# Substitutions in a minibinder against a Lactococcus transcriptional regulator

The target is a transcriptional regulator from Lactococcus, possibly a single domain of it.

Target sequence: MIKIYYNSSNHSSQKAIKWFEAKGLEVSIKKIKQISKEDLVYILFLSNNGFEDIYKRNVRIYFKKHMEKMDKMDFNDTVDFILKHTELLKTPILIDKNKLMIGFNAEEIRKFIPKNHRKYRE

Starting binder: MSREEIVREYEAFIDSLTPEERREYLRRGRHAIRDRVRAAVERVERREGPGSPLARFLRRLLR

Structure prediction before any mutation:
Amino acid sequence: MIKIYYNSSNHSSQKAIKWFEAKGLEVSIKKIKQISKEDLVYILFLSNNGFEDIYKRNVRIYFKKHMEKMDKMDFNDTVDFILKHTELLKTPILIDKNKLMIGFNAEEIRKFIPKNHRKYRE
Amino acid sequence: MSREEIVREYEAFIDSLTPEERREYLRRGRHAIRDRVRAAVERVERREGPGSPLARFLRRLLR
């Protein structure tokens, strides 16, 4: 099942949710602050550029200033930090099996359409 | 591989990085550690043979 991590105040999240609603596709919708540790690590695994893909743009400056202190953090500590500060994450984040989308992209989102649904072009 | 296995192996791989490699990964993503990922894939394939689930997992990181 497709899972969407969203923020209700985020325009891109609203676009993604409405897109699946309009297609009649069933999705699991969760607030970003409800993200599980397992899903966060899996998102990082699927991402091309790691934390740069998932952090908001303005946070990269903040993250850079704290990177020197965070150089001593192991991976588990880093993940735990993110889980305590989910406001730093881009939304929406969409996961289905090995498919990932971070933010809204009208072309990329189509990859989440099931193959049996696609046999009807329209 | 189950999602739990993928997560566990990914955590172990990331923890195997030097502090500098981990910092570069945090800054630039998997492309910053591509040579390390490739070496790990080669090591696993020598140990477990072609088609190893762990090797397939690590090859995902090369993409």

All structures and binding changes here are a computational model's predictions, not experimental observations.

## Arginine 3 to glycine

What happens when glycine replaces Arg3 in the binder's first helix? The mutant ranks far worse than the starting design, which remains the baseline. Arg3 forms a salt bridge with target Asp39 and rests against Tyr42. Glycine can do neither and may also loosen the helix; no reliable bound structure emerges.

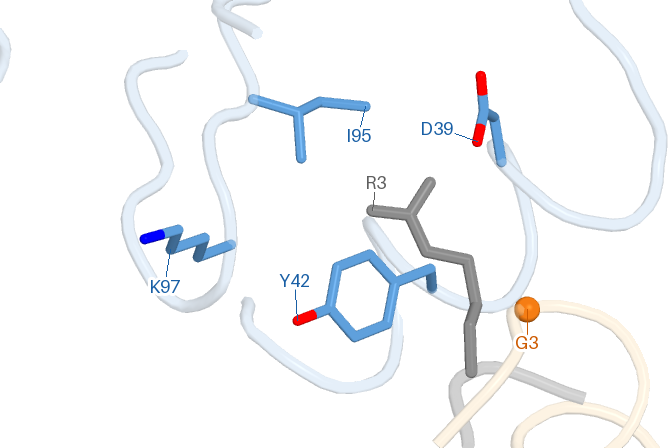
Arginine 3 (old side chain, gray) to glycine (new, orange), with target Asp39 and Tyr42 (blue). These views use one predicted model apiece and draw its polar contacts as dashes; the discussion ignores those that don't recur across predictions.

## Glutamate 4 to lysine

What about reversing the next residue's charge, from glutamate to lysine? This mutant is predicted to bind better and becomes the baseline. Glu4 sits near the target's similarly negative Glu38, whereas Lys4 just grazes it. Relief of repulsion may contribute, at least in this background.

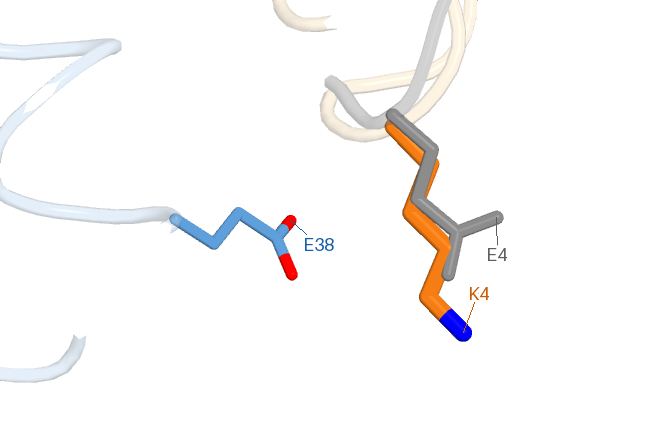
Glutamate 4 to lysine, beside target Glu38.

## Tyrosine 10 to phenylalanine, histidine 31 to asparagine

How does the binder fare with Phe10 in helix 1 and Asn31 in helix 3? It ranks higher, and both are kept. Without the hydroxyl, the ring still meets target Leu44, Phe45 and Phe75, though no longer Val41. Position 31 makes no lasting contact either way. A less polar ring plausibly suits this hydrophobic patch, but the two effects cannot be separated.

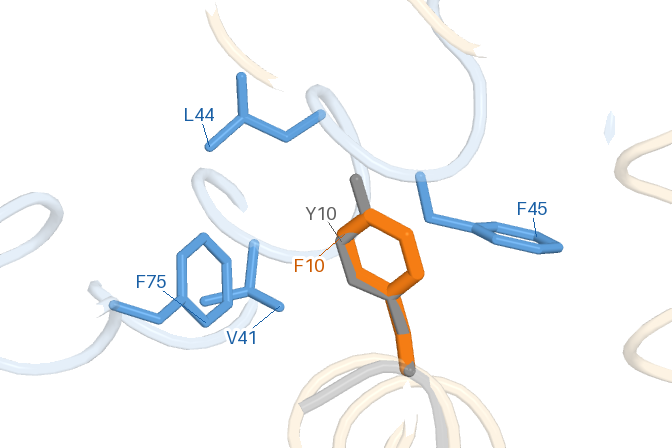
Tyrosine 10 to phenylalanine, among target Val41, Leu44, Phe45 and Phe75.

## Isoleucine 6 to glutamate, phenylalanine 10 to leucine

What if helix 1 carries Glu6 and Leu10? The predicted effect is strongly negative. Ile6 touches target Tyr42 and Phe45; glutamate hydrogen-bonds to Tyr42 but leaves Phe45. Leu10 reaches target Val41 and Phe45 while losing Leu44 and Phe75. Reduced hydrophobic coverage at either position could be responsible.

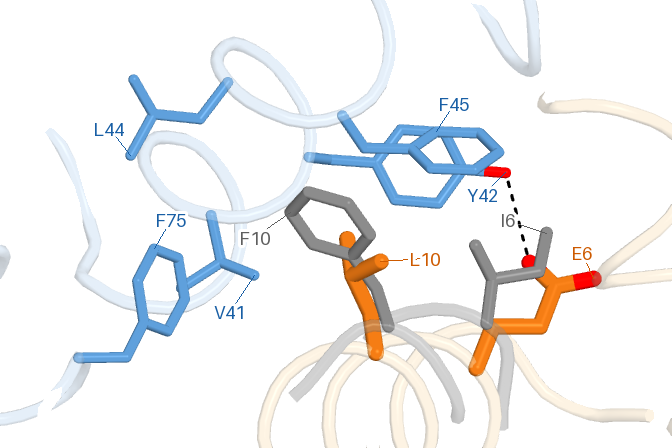
Isoleucine 6 to glutamate and phenylalanine 10 to leucine, with target Tyr42, Leu44, Phe45 and Phe75.

## Glutamate 11 to methionine, arginine 30 to tyrosine

What do Met11 in helix 1 and Tyr30 in helix 3 bring? The mutant ranks about level with the baseline, and neither is kept. Met11 adds target Val41 and Asn76 to glutamate's Phe75 contact. Tyr30 leans on target Phe45 but drops arginine's hydrogen bond to the Ser47 backbone. Gains and losses may cancel.

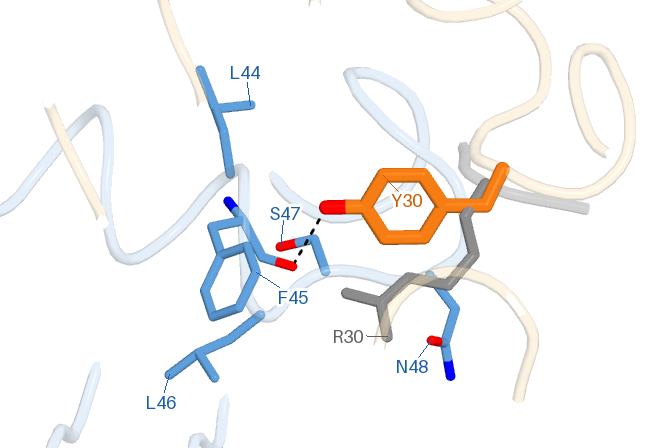
Arginine 30 to tyrosine, beside target Phe45, Ser47 and Asn48.

## Arginine 23 to histidine, leucine 61 to isoleucine

Where do His23 in helix 2 and Ile61 in helix 4 leave the design? It is predicted to bind far worse. Yet position 23 still touches target Asp71, and position 61 still touches target Phae45, so the contacts do not explain the drop.

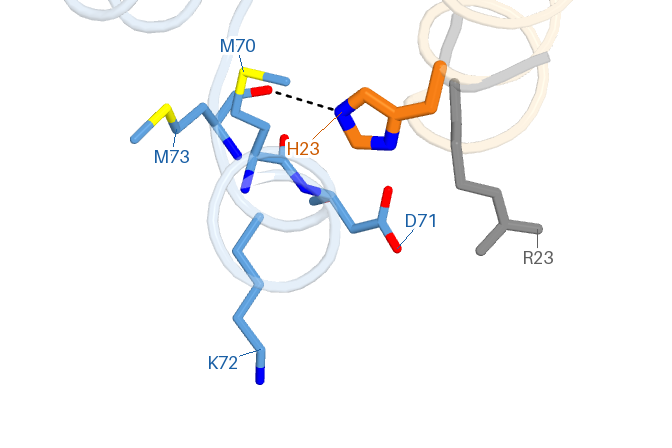
Arginine 23 to histidine, near target Met70 and Asp71.

## Arginine 27 to asparagine

How does asparagine compare with Arg27 in helix 2? The substitution is expected to reduce affinity. Arginine lies against target Phe51 and forms a salt bridge with Asp71. The shorter, neutral asparagine only brushes target Asn49, Phe51, Glu52 and Met67, suggesting that reach and charge are useful here.

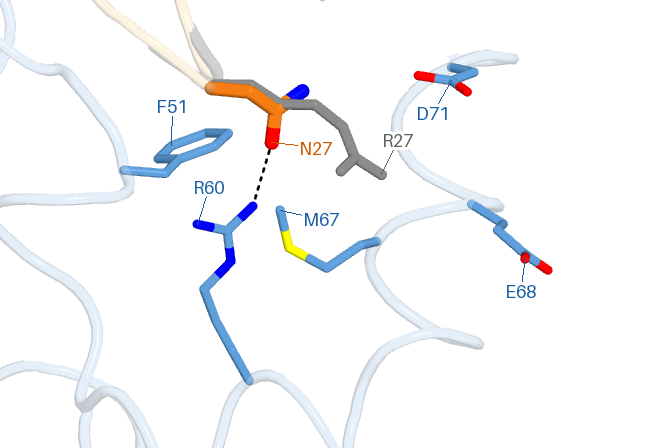
Arginine 27 to asparagine, with target Phe51, Met67 and Asp71.

## Phenylalanine 10 to histidine

What comes of exchanging the binder's Phe10 for another ring, histidine? The mutant ranks lower. His10 keeps target Leu44 and Phe45 and hydrogen-bonds to the Val41 backbone, but loses Phe75. A smaller, more polar ring seems a poorer match for these nonpolar side chains, even with the added bond.

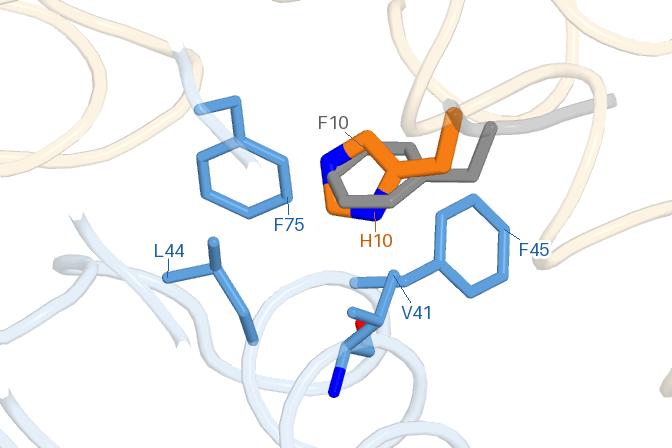
Phenylalanine 10 to histidine, among target Val41, Leu44, Phe45 and Phe75.

## Phenylalanine 10 to leucine, leucine 26 to tyrosine

What if Leu10 is paired with Tyr26 in helix 2? This mutant ranks far lower. Leu26 contacts target Phe51 and Phe75; tyrosine adds Met67, Met70 and a hydrogen bond to Thr78. Leu10, however, retains only target Phe45. The loss at position 10 may dominate, although tyrosine could carry its own cost.

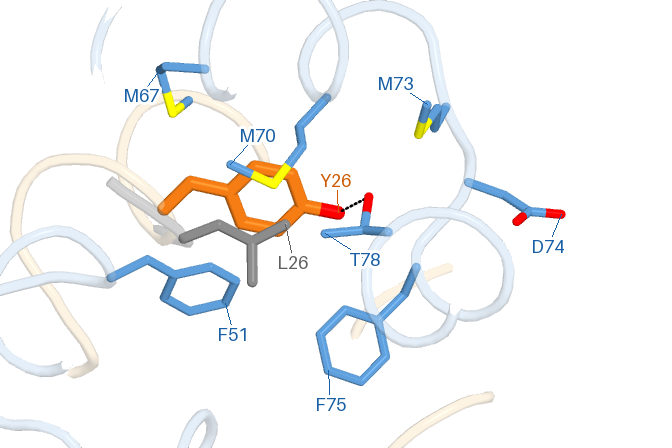
Leucine 26 to tyrosine, with target Phe51, Met67, Met70, Phe75 and Thr78.

## Leucine 26 to methionine, arginine 60 to alanine

And Met26, together with Ala60 in helix 4? The predicted effect is positive, and both join the baseline. Methionine loses leucine's backbone hydrogen bond to target Phe51, but still lies against Phe51 and Phe75 and adds Asp74 and Thr78. Ala60 gives up most of arginine's contact with target Phe45. Flexible methionine may fit this surface better, though neither substitution is tested alone.

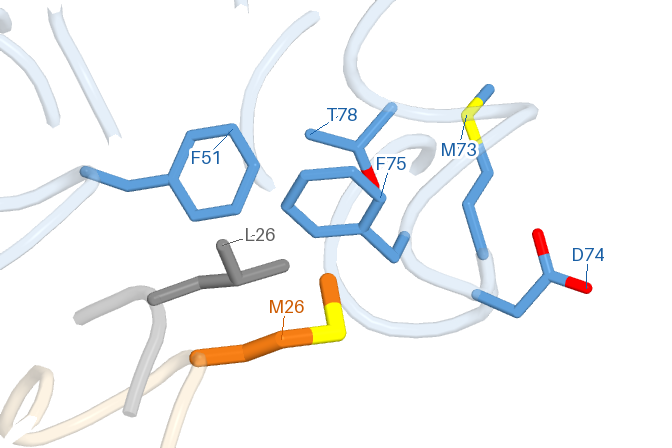
Leucine 26 to methionine, with target Phe51, Asp74, Phe75 and Thr78.

## Isoleucine 6 to phenylalanine, leucine 61 to isoleucine

What follows from giving the binder Phe6 and Ile61? The pair is expected to reduce affinity sharply. Position 6 keeps target Tyr42 and Phe45, and position 61 keeps Phe45, but binder Val7 loses target Tyr42 and binder Phe10 loses target Leu44. The bulkier ring may displace its neighbours. Ile61 is also suspect, having now appeared in two large drops.

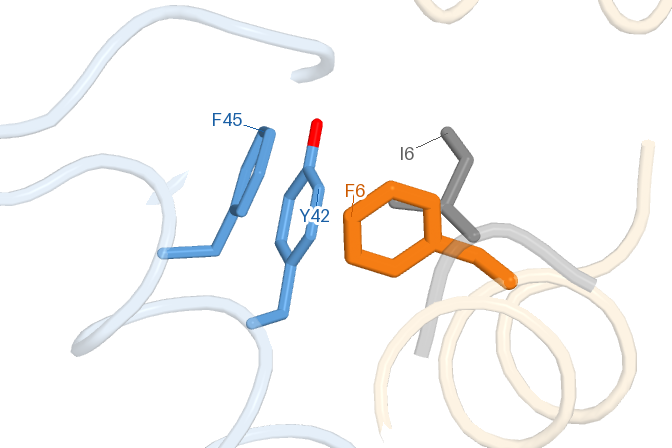
Isoleucine 6 to phenylalanine, beside target Tyr42 and Phe45.

## Phenylalanine 10 to leucine, arginine 30 to glycine

How does a binder with Leu10 and Gly30 do? It ranks far worse, with no dependable placement on the target. In the baseline, Phe10 covers target Val41, Leu44, Phe45 and Phe75, while Arg30 hydrogen-bonds to target Asn48 and the Phe45 backbone. Shrinking both probably weakens two anchors at once.

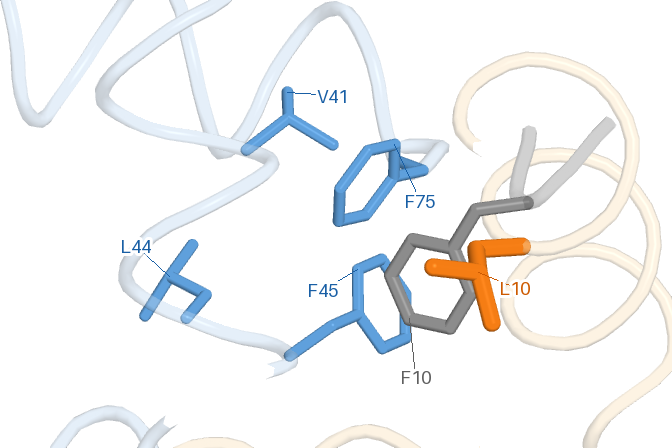
Phenylalanine 10 to leucine, with target Val41, Leu44, Phe45 and Phe75.

## Glycine 29 to leucine, asparagine 31 to histidine

What about Leu29 in the loop before helix 3, with His31 restored? The mutant is predicted to bind much worse, and its position on the target is uncertain. Gly29 only skims target Asn48, Asn49 and Gly50, and Asn31 scarcely reaches Asn48. The turn may need glycine's small size or backbone freedom, but histidine could contribute too.

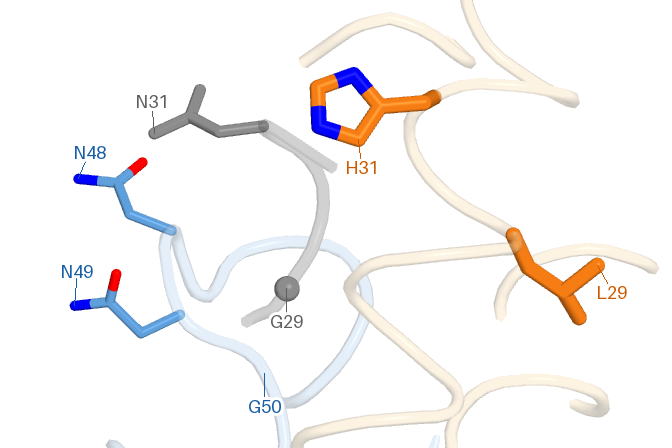
Glycine 29 to leucine and asparagine 31 to histidine, overlaid on the baseline's pose beside target Asn48, Asn49 and Gly50.

## Lysine 4 to glutamate, methionine 26 to tyrosine

What happens when Glu4 returns alongside Tyr26? The mutant ranks worse. Position 4 hardly meets target Glu38 either way. Tyrosine keeps target Phe51 and Thr78 but trades methionine's Asp74 and Phe75 contacts for Met67 and Met70. That trade, the charge reversal or both may be costly.

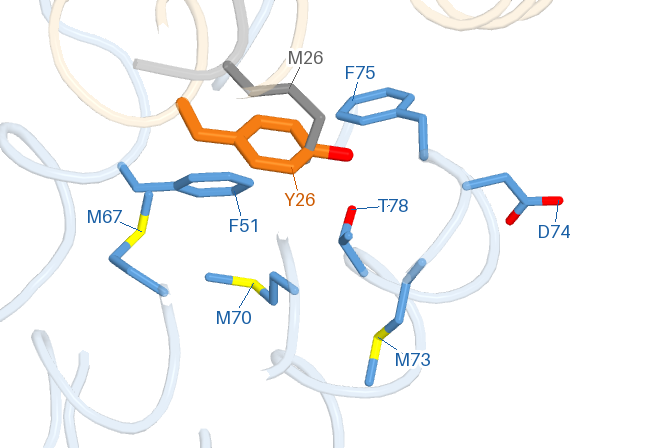
Methionine 26 to tyrosine, with target Phe51, Met67, Met70, Asp74, Phe75 and Thr78.

## Isoleucine 14 to valine

What does shortening Ile14 to valine do in helix 1? The predicted effect is large and negative. Both side chains touch target Phe75, so the contacts offer no clear explanation. Perhaps isoleucine's extra carbon makes a snugger fit.

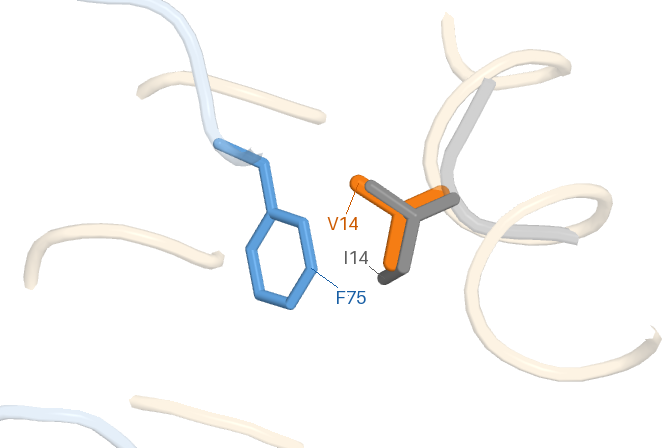
Isoleucine 14 to valine, beside target Phe75.

## Phenylalanine 10 to valine, arginine 63 to phenylalanine

How about Val10, with Phe63 at the binder's tail? The mutant ranks far lower and yields no trustworthy complex. Valine is probably too short to span Phe10's hydrophobic patch. Replacing Arg63 may also matter, since it touches target Leu46 and hydrogen-bonds to that residue's backbone.

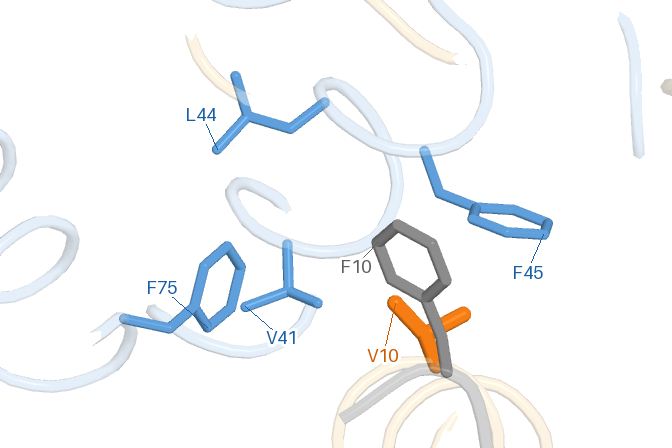
Phenylalanine 10 to valine, with target Val41, Leu44, Phe45 and Phe75.

## Arginine 3 to glutamate, valine 41 to leucine

What results from Glu3, plus Leu41 in the binder's third helix? The pair is expected to enhance affinity and is carried forward. Glu3 keeps contact with target Glu38 and Tyr42 and avoids arginine's like-charge encounter with target Lys3. However, it loses the Asp39 salt bridge and sits near two acidic residues. Position 41 has no stable target contact before or after. The contacts leave the gain unexplained; leucine, which favors helices more than valine does, might steady the binder.

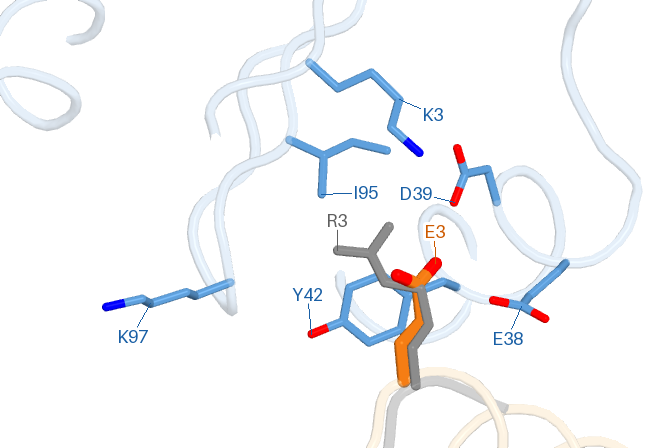
Arginine 3 to glutamate, with target Lys3, Glu38, Asp39 and Tyr42.

## Glutamate 3 to arginine, lysine 4 to glutamate

What if the binder regains its original Arg3 and Glu4? Predicted binding is essentially unchanged, and the baseline stays. Arg3 recovers the salt bridge with target Asp39 but again approaches target Lys3, while Glu4 replaces lysine's packing against target Glu38 with a like-charge pairing. These effects may offset each other, or the charges may matter little here.

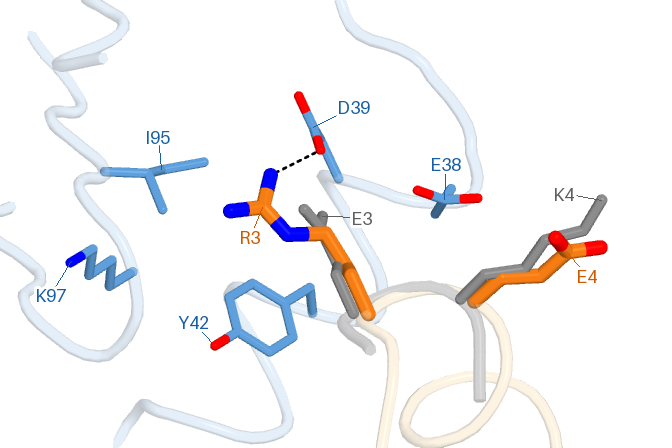
Glutamate 3 to arginine and lysine 4 to glutamate, with target Glu38, Asp39 and Tyr42.

## The resulting design and what the target favors

The best design combines arginine 3 to glutamate, glutamate 4 to lysine, tyrosine 10 to phenylalanine, leucine 26 to methionine, histidine 31 to asparagine, valine 41 to leucine and arginine 60 to alanine. It ranks far better than the start, and its interface is modelled with confidence.

Final binder: MSEKEIVREFEAFIDSLTPEERREYMRRGRNAIRDRVRAALERVERREGPGSPLARFLRALLR

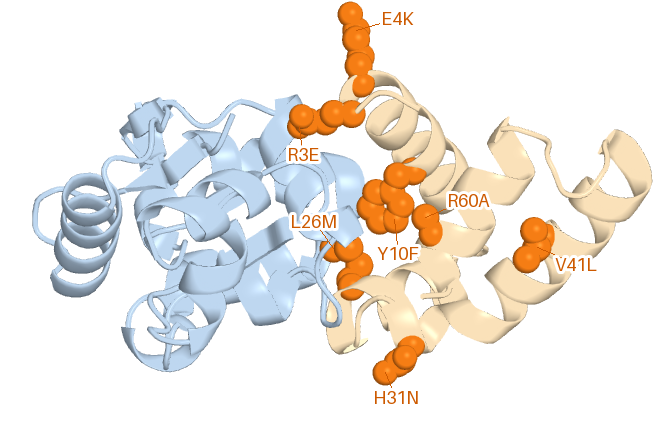
The final complex, with the target pale blue, the binder pale orange and side chains that differ from the start as orange spheres.

The predictions favor a binder that covers the target's hydrophobic surface around Phe45 and Phe75. Binder Phe10 spans both, flanked by Ile6 and Val7 against target Tyr42 and by Ile14 against Phe75. Binder Phe57 and Leu61 also cover Phe45, while Tyr25 and the flexible Met26 meet Phe75. Polar support comes from binder Arg30, which hydrogen-bonds to target Asn48 and the Phe45 backbone, and from binder Arg22, which pairs with target Asp74.

Single substitutions argue for phenylalanine over histidine at binder position 10, isoleucine over valine at 14 and arginine over asparagine at 27. Position 3 accommodates a long side chain of either charge against target Tyr42, but glycine is disfavored. With less certainty, paired substitutions advise against leucine or valine at 10, glutamate or phenylalanine at 6, tyrosine at 26, bulk at 29, glycine at 30 and isoleucine at 61. Above all, the predictions favor preserving the close nonpolar fit around target Phe45 and Phe75 over adding contacts elsewhere.